Side-chain swaps in a minibinder for FliW

The binder covers a broad surface of the bacterial flagellar assembly factor FliW, taking in an exposed strand edge, hydrophobic patches and the loops around them. It has 85 residues, forming a short strand and three helices.

Target sequence: MKFETTRFGSIEVKSEDILIFPEGPLGFPDCTRFTLIEEEKSHPFRMLQSLDNPALAFVVVDPLVVRPDYHFNVTLNDLKLIKADDTESLVVYTIVTMAKEIKDVTVNLQGPLVINPEARLGHQFVLIDSDYTTREPLLQSSSSANMEGSPIKEEPQKKAV

Starting binder: DDTGPKVEIDPAAGLTEAELDEIVNGFGNVKLSPGLQSVLEIVRSAPGLSEEQQDELLEFHRQFSEANRAALEAKIARYKARRAQ

Backbone model:
Amino acid sequence: MKFETTRFGSIEVKSEDILIFPEGPLGFPDCTRFTLIEEEKSHPFRMLQSLDNPALAFVVVDPLVVRPDYHFNVTLNDLKLIKADDTESLVVYTIVTMAKEIKDVTVNLQGPLVINPEARLGHQFVLIDSDYTTREPLLQSSSSANMEGSPIKEEPQKKAV
Amino acid sequence: DDTGPKVEIDPAAGLTEAELDEIVNGFGNVKLSPGLQSVLEIVRSAPGLSEEQQDELLEFHRQFSEANRAALEAKIARYKARRAQ
């Protein structure tokens, strides 16, 4: 099927690559059809493109990128929203808020997108009583500079002048 | 607050240590490498865009994620207000 997008122009999407979010992302209840677009140069980030609104796309990332111990609880009734019998096959993404400067880019860890790839269903969960934030910095310690002592290992690269 | 039975979603469950290390340590390298530039390229680097047009596209993506976050925070606030009654 062909779909118009503001970012990518006309795209061809196979029926098996259409993800249904029956309730839509929060703030966008009428946007229920999405596809994931990944380009090698943008790894580990993907674009979650709406097939209902050509202009709507979210930059998404695996939350393990910023929090390796990321986990949360949902109810069994919540799993029914995505027809999931277990949790092992589920895929989790989090929405990235872009900014002009990388230090200001954040990840919404309080609103995970959970996808059942077998059913092709997704849902955005809301972690009400979580210590996770909606504005987790993408770059948490890149400039802490406590690693400056490490460059001692430069000795292997002695070059003759 | 739903009082039904709960289950844990753990994205690291079922990953080997090597797979976890690739995700965690691979991104650490990307924070200082071309992968981070690729995030900006997704938003900015559509062919033929002026710098002003790139800024506009970045602002559109920011507005969509901010609208989602605001709706999420509003839902949390309403739930907590009802629970405090």
């Amino acid at each position: 099927m062909k779909f118009e997008t503001t970012r990518f122009g006309s795209i061809e999407v196979k029926s098996e690559d259409i993800l249904i979010f029956p309730e839509g992302p929060l703030g966008f209840p009428d946007c229920t059809r999405f596809t994931l677009i990944e380009e090698e140069k943008s790894h580990p980030f993907r674009m979650l493109q709406s097939l209902d609104n050509p202009a709507l796309a979210f930059v998404v990332v695996d939350p393990l990128v910023v929090r390796p111990d990321y986990h949360f609880n949902v109810t069994l009734n919540d799993l029914k929203l995505i027809k999931a019998d277990d949790t092992e096959s589920l895929v989790v993404y989090t929405i990235v808020t872009m900014a002009k400067e990388i230090k200001d880019v954040t990840v919404n860890l309080q609103g995970p997108l959970v996808i059942n790839p077998e059913a092709r269903l997704g849902h955005q969960f809301v972690l009400i009583d979580s210590d996770y934030t909606t504005r987790e910095p993408l770059l948490q310690s890149s400039s802490s500079a406590n690693m400056e002592g490490s460059p001692i290992k430069e000795e292997p690269q002695k070059k003759a002048v | 607050d739903d009082t039904g039975p709960k289950v844990e979603i753990d994205p690291a469950a079922g990953l080997t240590e090597a797979e976890l290390d690739e995700i965690v340590n691979g991104f650490g390298n990307v924070k200082l490498s071309p992968g981070l530039q690729s995030v900006l390229e997704i938003v900015r680097s559509a062919p033929g865009l002026s710098e002003e047009q790139q800024d506009e596209l970045l602002e559109f993506h920011r507005q969509f994620s901010e609208a989602n976050r605001a709706a999420l925070e509003a839902k949390i606030a309403r739930y907590k207000a009802r629970r405090a009654q």

All structures and effects on binding described here are computed predictions, not laboratory measurements. Each variant is compared with the reference, the best design so far. Swaps are always in the binder, and the partners they contact belong to the target.

The first variant changes Leu32 to Lys, Ala46 to Val and Arg83 to His. Leu32 has no stable partner, Ala46 grazes target Arg7, and Arg83 forms a salt bridge with target Asp129. Predicted binding is essentially unchanged, so the starting design stays. Val46 packs against Arg7, while Lys32 and His83 make no lasting contact, suggesting that the salt bridge is dispensable.

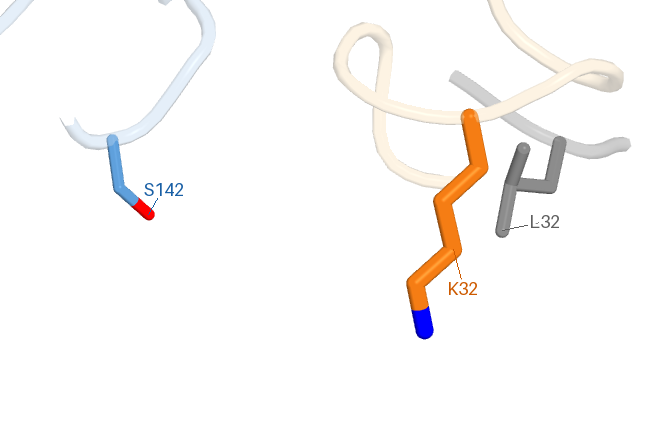
Leu32 to Lys near target Ser142, with the old side chain gray, the new one orange and the target blue. In every panel, a dashed line is a polar contact in that particular model; the text follows the consensus of the predictions, so the two can differ.

Next come Asp10 to Val, Asn68 to Glu and Tyr79 to Trp. Asp10 rests on target His71, Asn68 hydrogen-bonds to Gln124 and the Leu26 backbone, and Tyr79 lies on Ile128. This variant ranks lower. Trp79 keeps its partner, Val10 nearly loses His71, and Glu68 bonds to Asn108 and Gln124. A charge beside target Phe58 and Ile95 may be costly, though no swap is isolated.

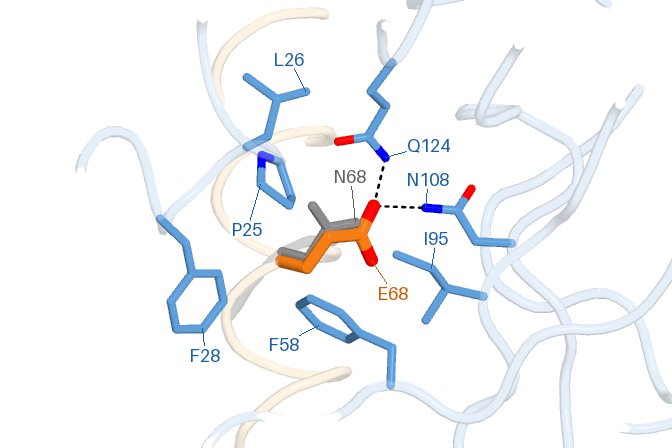
Asn68 to Glu among target Leu26, Phe58, Ile95, Asn108 and Gln124.

Ala46, at the edge of target Arg7, now changes to Lys, and Arg69, against target Thr134 and Arg135, to Ile. The pair is predicted to be helpful and becomes the reference. Lys46 finds no stable partner, while Ile69 keeps the old packing without putting a positive charge beside Arg135. Relief of that repulsion is a plausible, unproven explanation.

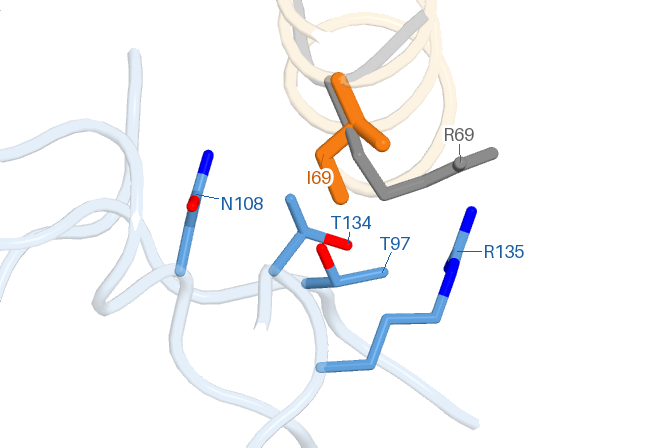
Arg69 to Ile beside target Thr134 and Arg135.

The following swaps are Phe27 to Tyr, Gly35 to Ala and Val43 to Ile. Phe27 touches target Pro44 and Val65, Gly35 has no regular partner, and Val43 meets Met98. Predicted binding is improved, and all three swaps enter the reference. Tyr27 adds a hydrogen bond to target His43, Ala35 packs on Ser42 and Phe45, and Ile43 stays on Met98. These small additions may fill the interface better, and alanine also favors a helix more than glycine does.

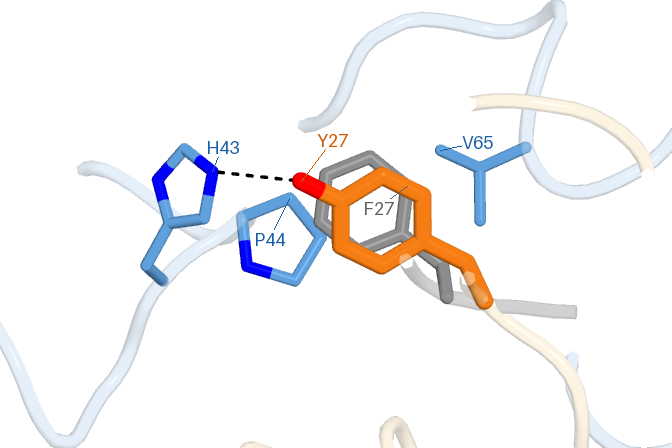
Phe27 to Tyr with target His43, Pro44 and Val65.

Around the binder's strand, Pro5 changes to Asp and Lys6 to Glu. Pro5 pairs with the backbone of target Leu76, and Lys6 touches Asn73. The swaps are predicted to be harmless but bring no gain, so the reference stands. Asp5 keeps the pairing and Glu6 lies along Asn73 to Thr75. Backbone bonding probably matters more here than side-chain charge.

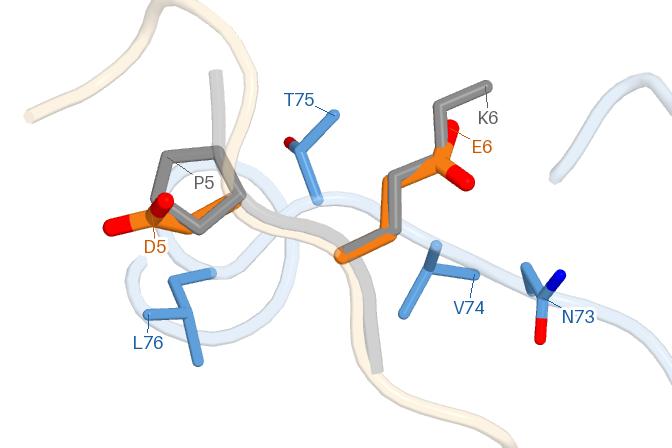
Pro5 to Asp and Lys6 to Glu along target Asn73 to Leu76.

Another variant takes Leu40, which packs on target Met98, to Asp, and Ser65, hydrogen-bonded to target Thr97, to Ala. Predicted binding is sharply reduced. Asp40 loses contact, and Ala65 touches Thr97 but cannot bond through its side chain. A short, charged residue near a hydrophobic patch may be the problem, although the lost hydroxyl could contribute.

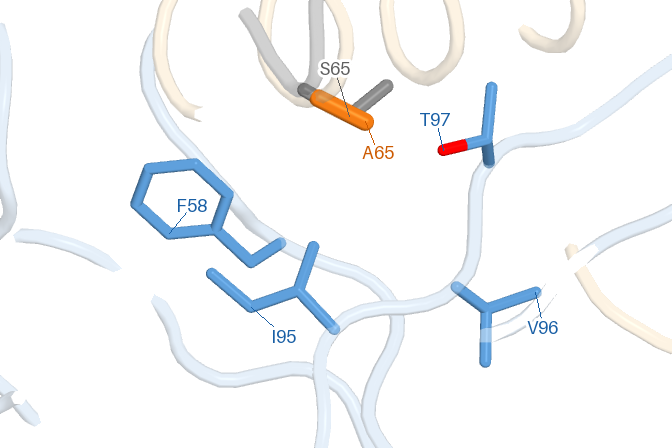
Ser65 to Ala near target Phe58, Ile95 and Thr97.

Ile42 to Pro is paired with Leu72 to Phe. Ile42 contacts target Arg7, Phe8 and Glu39, and Leu72 sits on Leu26, Gln110 and Val126. The result ranks far lower. Pro42 loses its partners, while Phe72 also reaches target Gly111 and Thr134. Proline lacks the amide hydrogen a helix needs and may distort the second helix, and the larger ring may crowd its site.

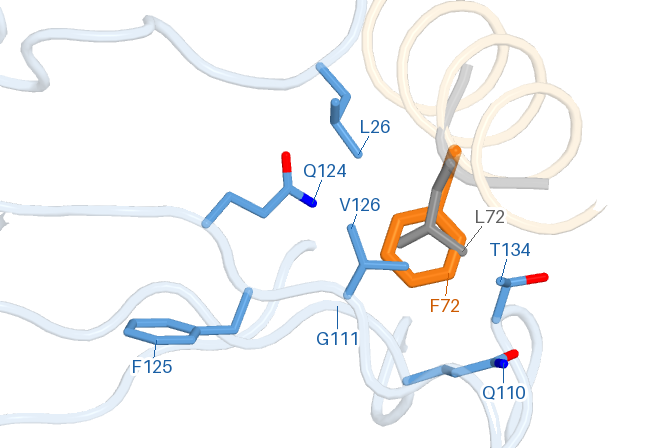
Leu72 to Phe among target Leu26, Gln110, Gly111, Val126 and Thr134.

In the third helix, Asp55 changes to Met, Leu58 to Pro and Lys75 to Ile. Asp55 forms a salt bridge with target Lys100, Leu58 packs on that lysine, and Lys75 brushes Leu26 and Val126. The set is predicted to be harmful. Ile75 packs more closely, but Met55 and Pro58 hardly reach the target. Binder Glu56 takes over the salt bridge, which makes the helix-breaking proline the likelier cause.

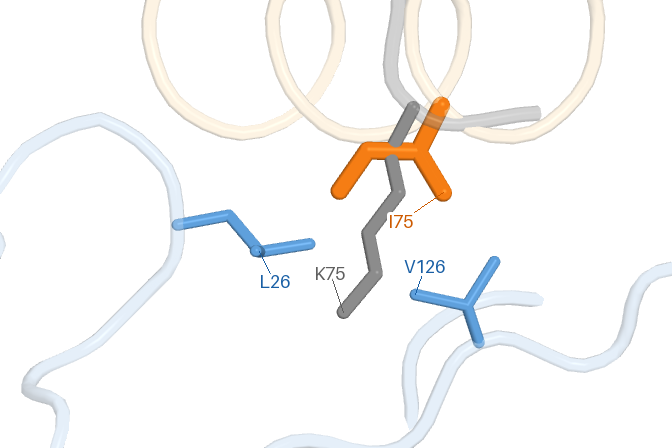
Lys75 to Ile beside target Leu26 and Val126.

Val30, with no lasting partner, changes to Met, and Ser45, whose backbone bonds to target Arg7, to Asn. The variant ranks about level and is not kept. Neither new residue holds a contact, so that bond seems to matter little.

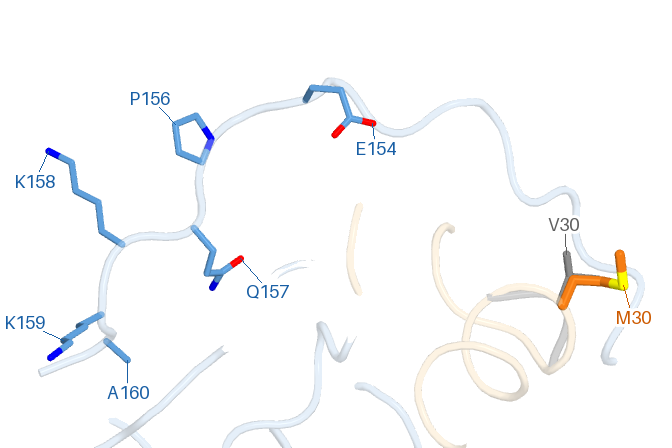
Val30 to Met near target Glu154 and Pro156 to Ala160.

Asn29 to Ser, Val30 to Glu and Arg62 to Glu come together. Asn29 touches target Leu139 and bonds to the Gln140 backbone, Val30 is free, and Arg62 bonds to the Met98 backbone. Predicted binding hardly moves, leaving the reference in place. Ser29 only skims Leu139, Glu30 stays free, and Glu62 still packs on Met98. Both lost hydrogen bonds appear optional.

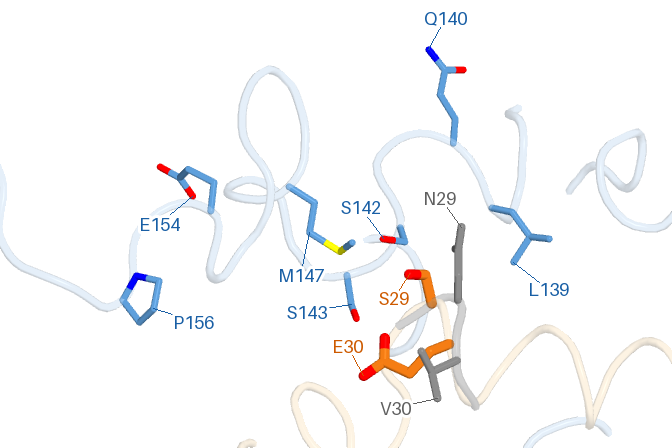
Asn29 to Ser and Val30 to Glu near target Leu139, Gln140 and Ser142.

Now Asn25, which has no steady partner, changes to His, and Leu58, on target Lys100, to Trp. This design ranks lower. His25 makes no contact, while Trp58 spreads across target Met98 to Lys100 and binder Ile42 loses Arg7. The bulky ring may displace neighboring parts of the interface.

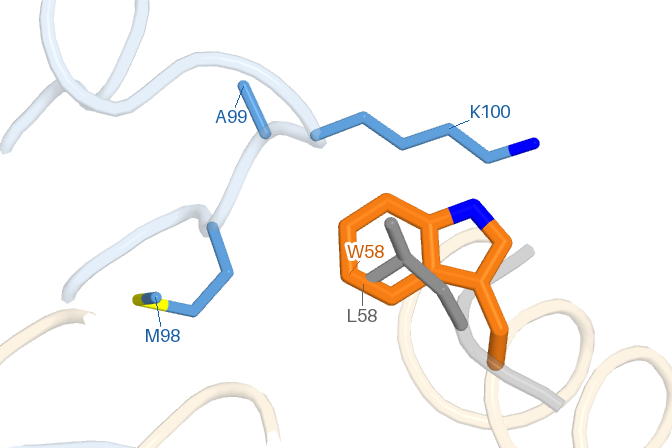
Leu58 to Trp against target Met98, Ala99 and Lys100.

The next variant has Glu8 to Leu, Ile9 to Thr and Leu72 to Tyr. Glu8 lies on target His71, Ile9 pairs with Phe72 and packs on Val74, Thr87 and Val114, and Leu72 occupies its site by Val126. Predicted binding is reduced. The pose shifts, moving the strand to target Leu36 and Glu38, while Tyr72 adds backbone contacts through hydrogen bonds to Gln110 and Leu127. Polar Thr9 may anchor the strand poorly in its original hydrophobic site.

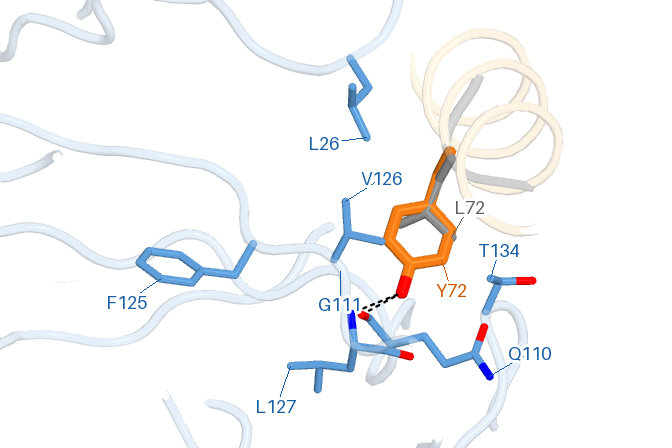
Leu72 to Tyr with target Leu26, Gln110, Val126 and Leu127.

Lys6, on target Asn73, changes to Gln; Asp10, on target His71, to Lys; and Ile43, on target Met98, to Tyr. The combination is predicted to be very harmful. Gln6 keeps its partner, Lys10 barely reaches His71, and Tyr43 stays on Met98 but loses a backbone bond to Arg7. Binder Tyr27 also leaves target His43. Excess bulk at position 43 could be responsible, as could losing Asp10, whose earlier replacement also accompanied a decline.

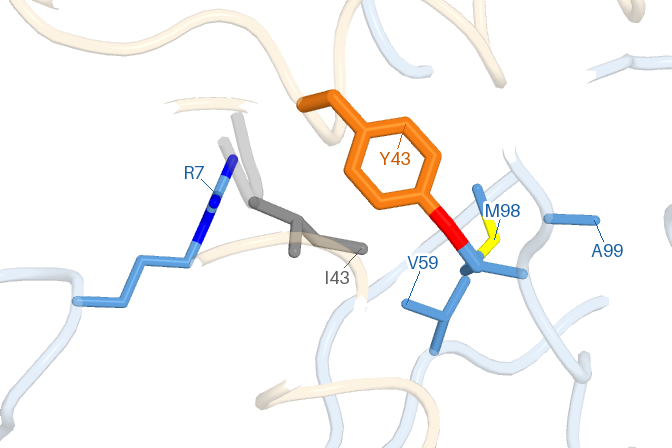
Ile43 to Tyr near target Arg7, Val59, Met98 and Ala99.

Ala35 to Leu, Leu36 to Phe and Lys46 to Val follow. Ala35 touches target Ser42 and Phe45, Leu36 nestles among Phe45, Met98, Ile102, Val105, Leu138 and Leu139, and Lys46 lies near Arg7. The variant ranks lower. Leu35 moves to Pro44, Phe36 retains only Ile102, and Val46 packs on Arg7. Since Val46 was tolerated before, the larger residues at 35 and 36 probably fit badly.

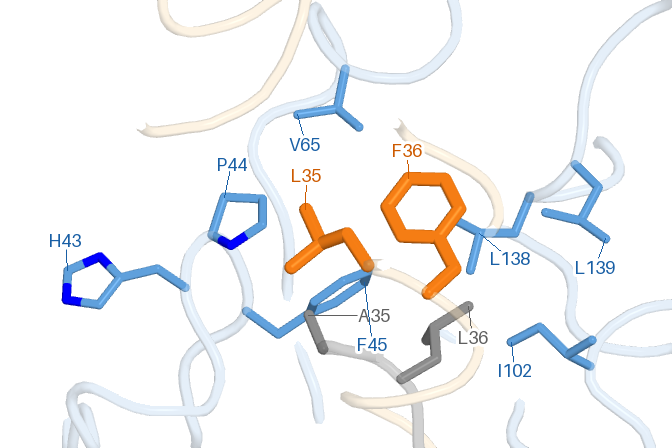
Ala35 to Leu and Leu36 to Phe near target Pro44, Phe45, Ile102 and Leu139.

Ile9, in its site by target Phe72 and Val114, changes to Val, and the uncontacted Val30 to Lys. These swaps are predicted to be harmless, and the reference remains. Lys30 is free, and Val9 loses Val114 but keeps the strand pairing, so a smaller hydrophobic residue apparently suffices. Binder Ser65 also loses its bond to target Thr97 without evident cost.

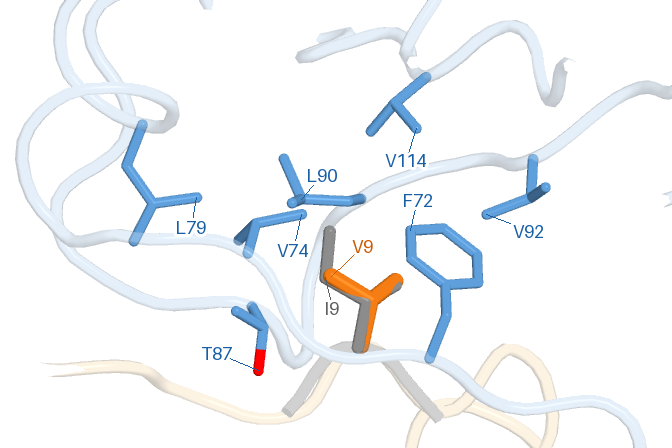
Ile9 to Val among target Phe72, Val74, Thr87 and Val114.

Ser33, which skims target Ile102 and Leu139, changes to Asn; Leu40, on target Met98, to Gln; and Asn68, bonded to target Leu26 and Gln124, to Ser. Predicted binding is about unchanged, and the swaps are not kept. Asn33 stays peripheral, Gln40 bonds to the backbone of target Ala99 and Lys100, and Ser68 loses its hydrogen bonds. Positions 40 and 68 thus accept neutral polar residues, hinting that charge hurt the earlier acidic versions.

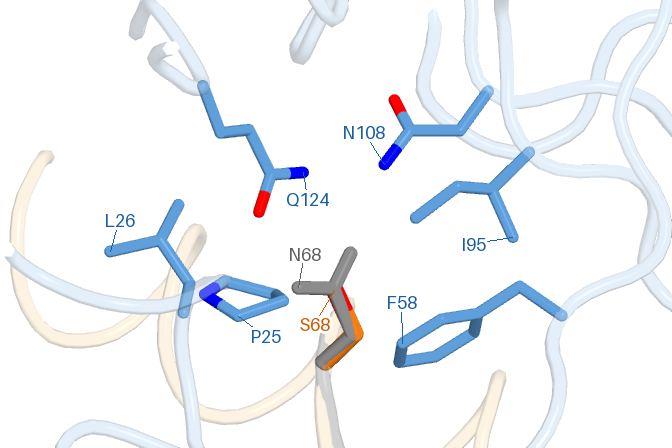
Asn68 to Ser near target Leu26, Phe58, Ile95 and Gln124.

The best design overall carries Phe27 to Tyr, Gly35 to Ala, Val43 to Ile, Ala46 to Lys and Arg69 to Ile. It ranks far higher than the start, with a confidently predicted interface.

Final binder: DDTGPKVEIDPAAGLTEAELDEIVNGYGNVKLSPALQSVLEIIRSKPGLSEEQQDELLEFHRQFSEANIAALEAKIARYKARRAQ

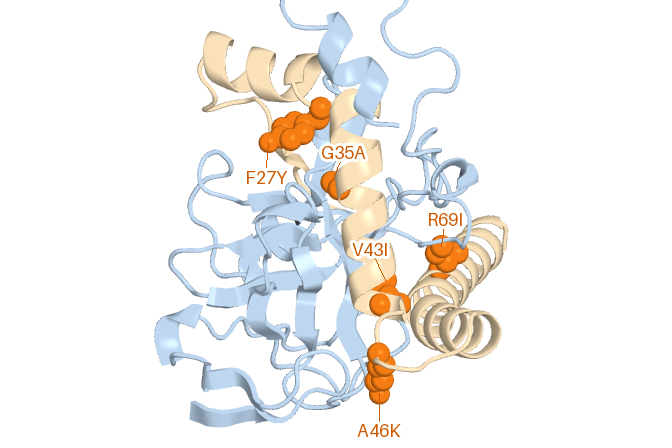
The final complex, with the target pale blue, the binder pale orange and the changed side chains as orange spheres.

For this target, the predictions favor a binder strand paired with target Phe72 to Leu76 and anchored by Ile or Val at binder position 9. In the second helix they favor small Ala35 and aliphatic Leu36, Ile42 and Ile43, with Tyr27 nearby to reach target His43. In the third they favor Leu58, Leu72 and an uncharged residue at 69, facing target Arg135. Binder positions 5, 6 and 30 are permissive.

The predictions disfavor helical prolines, acidic residues at binder positions 40 and 68, replacement of Asp10, and aromatic rings at 36, 43, 58 and 72. Because the swaps came in groups, each preference is an inference, but close fit appears to count for more than added bulk.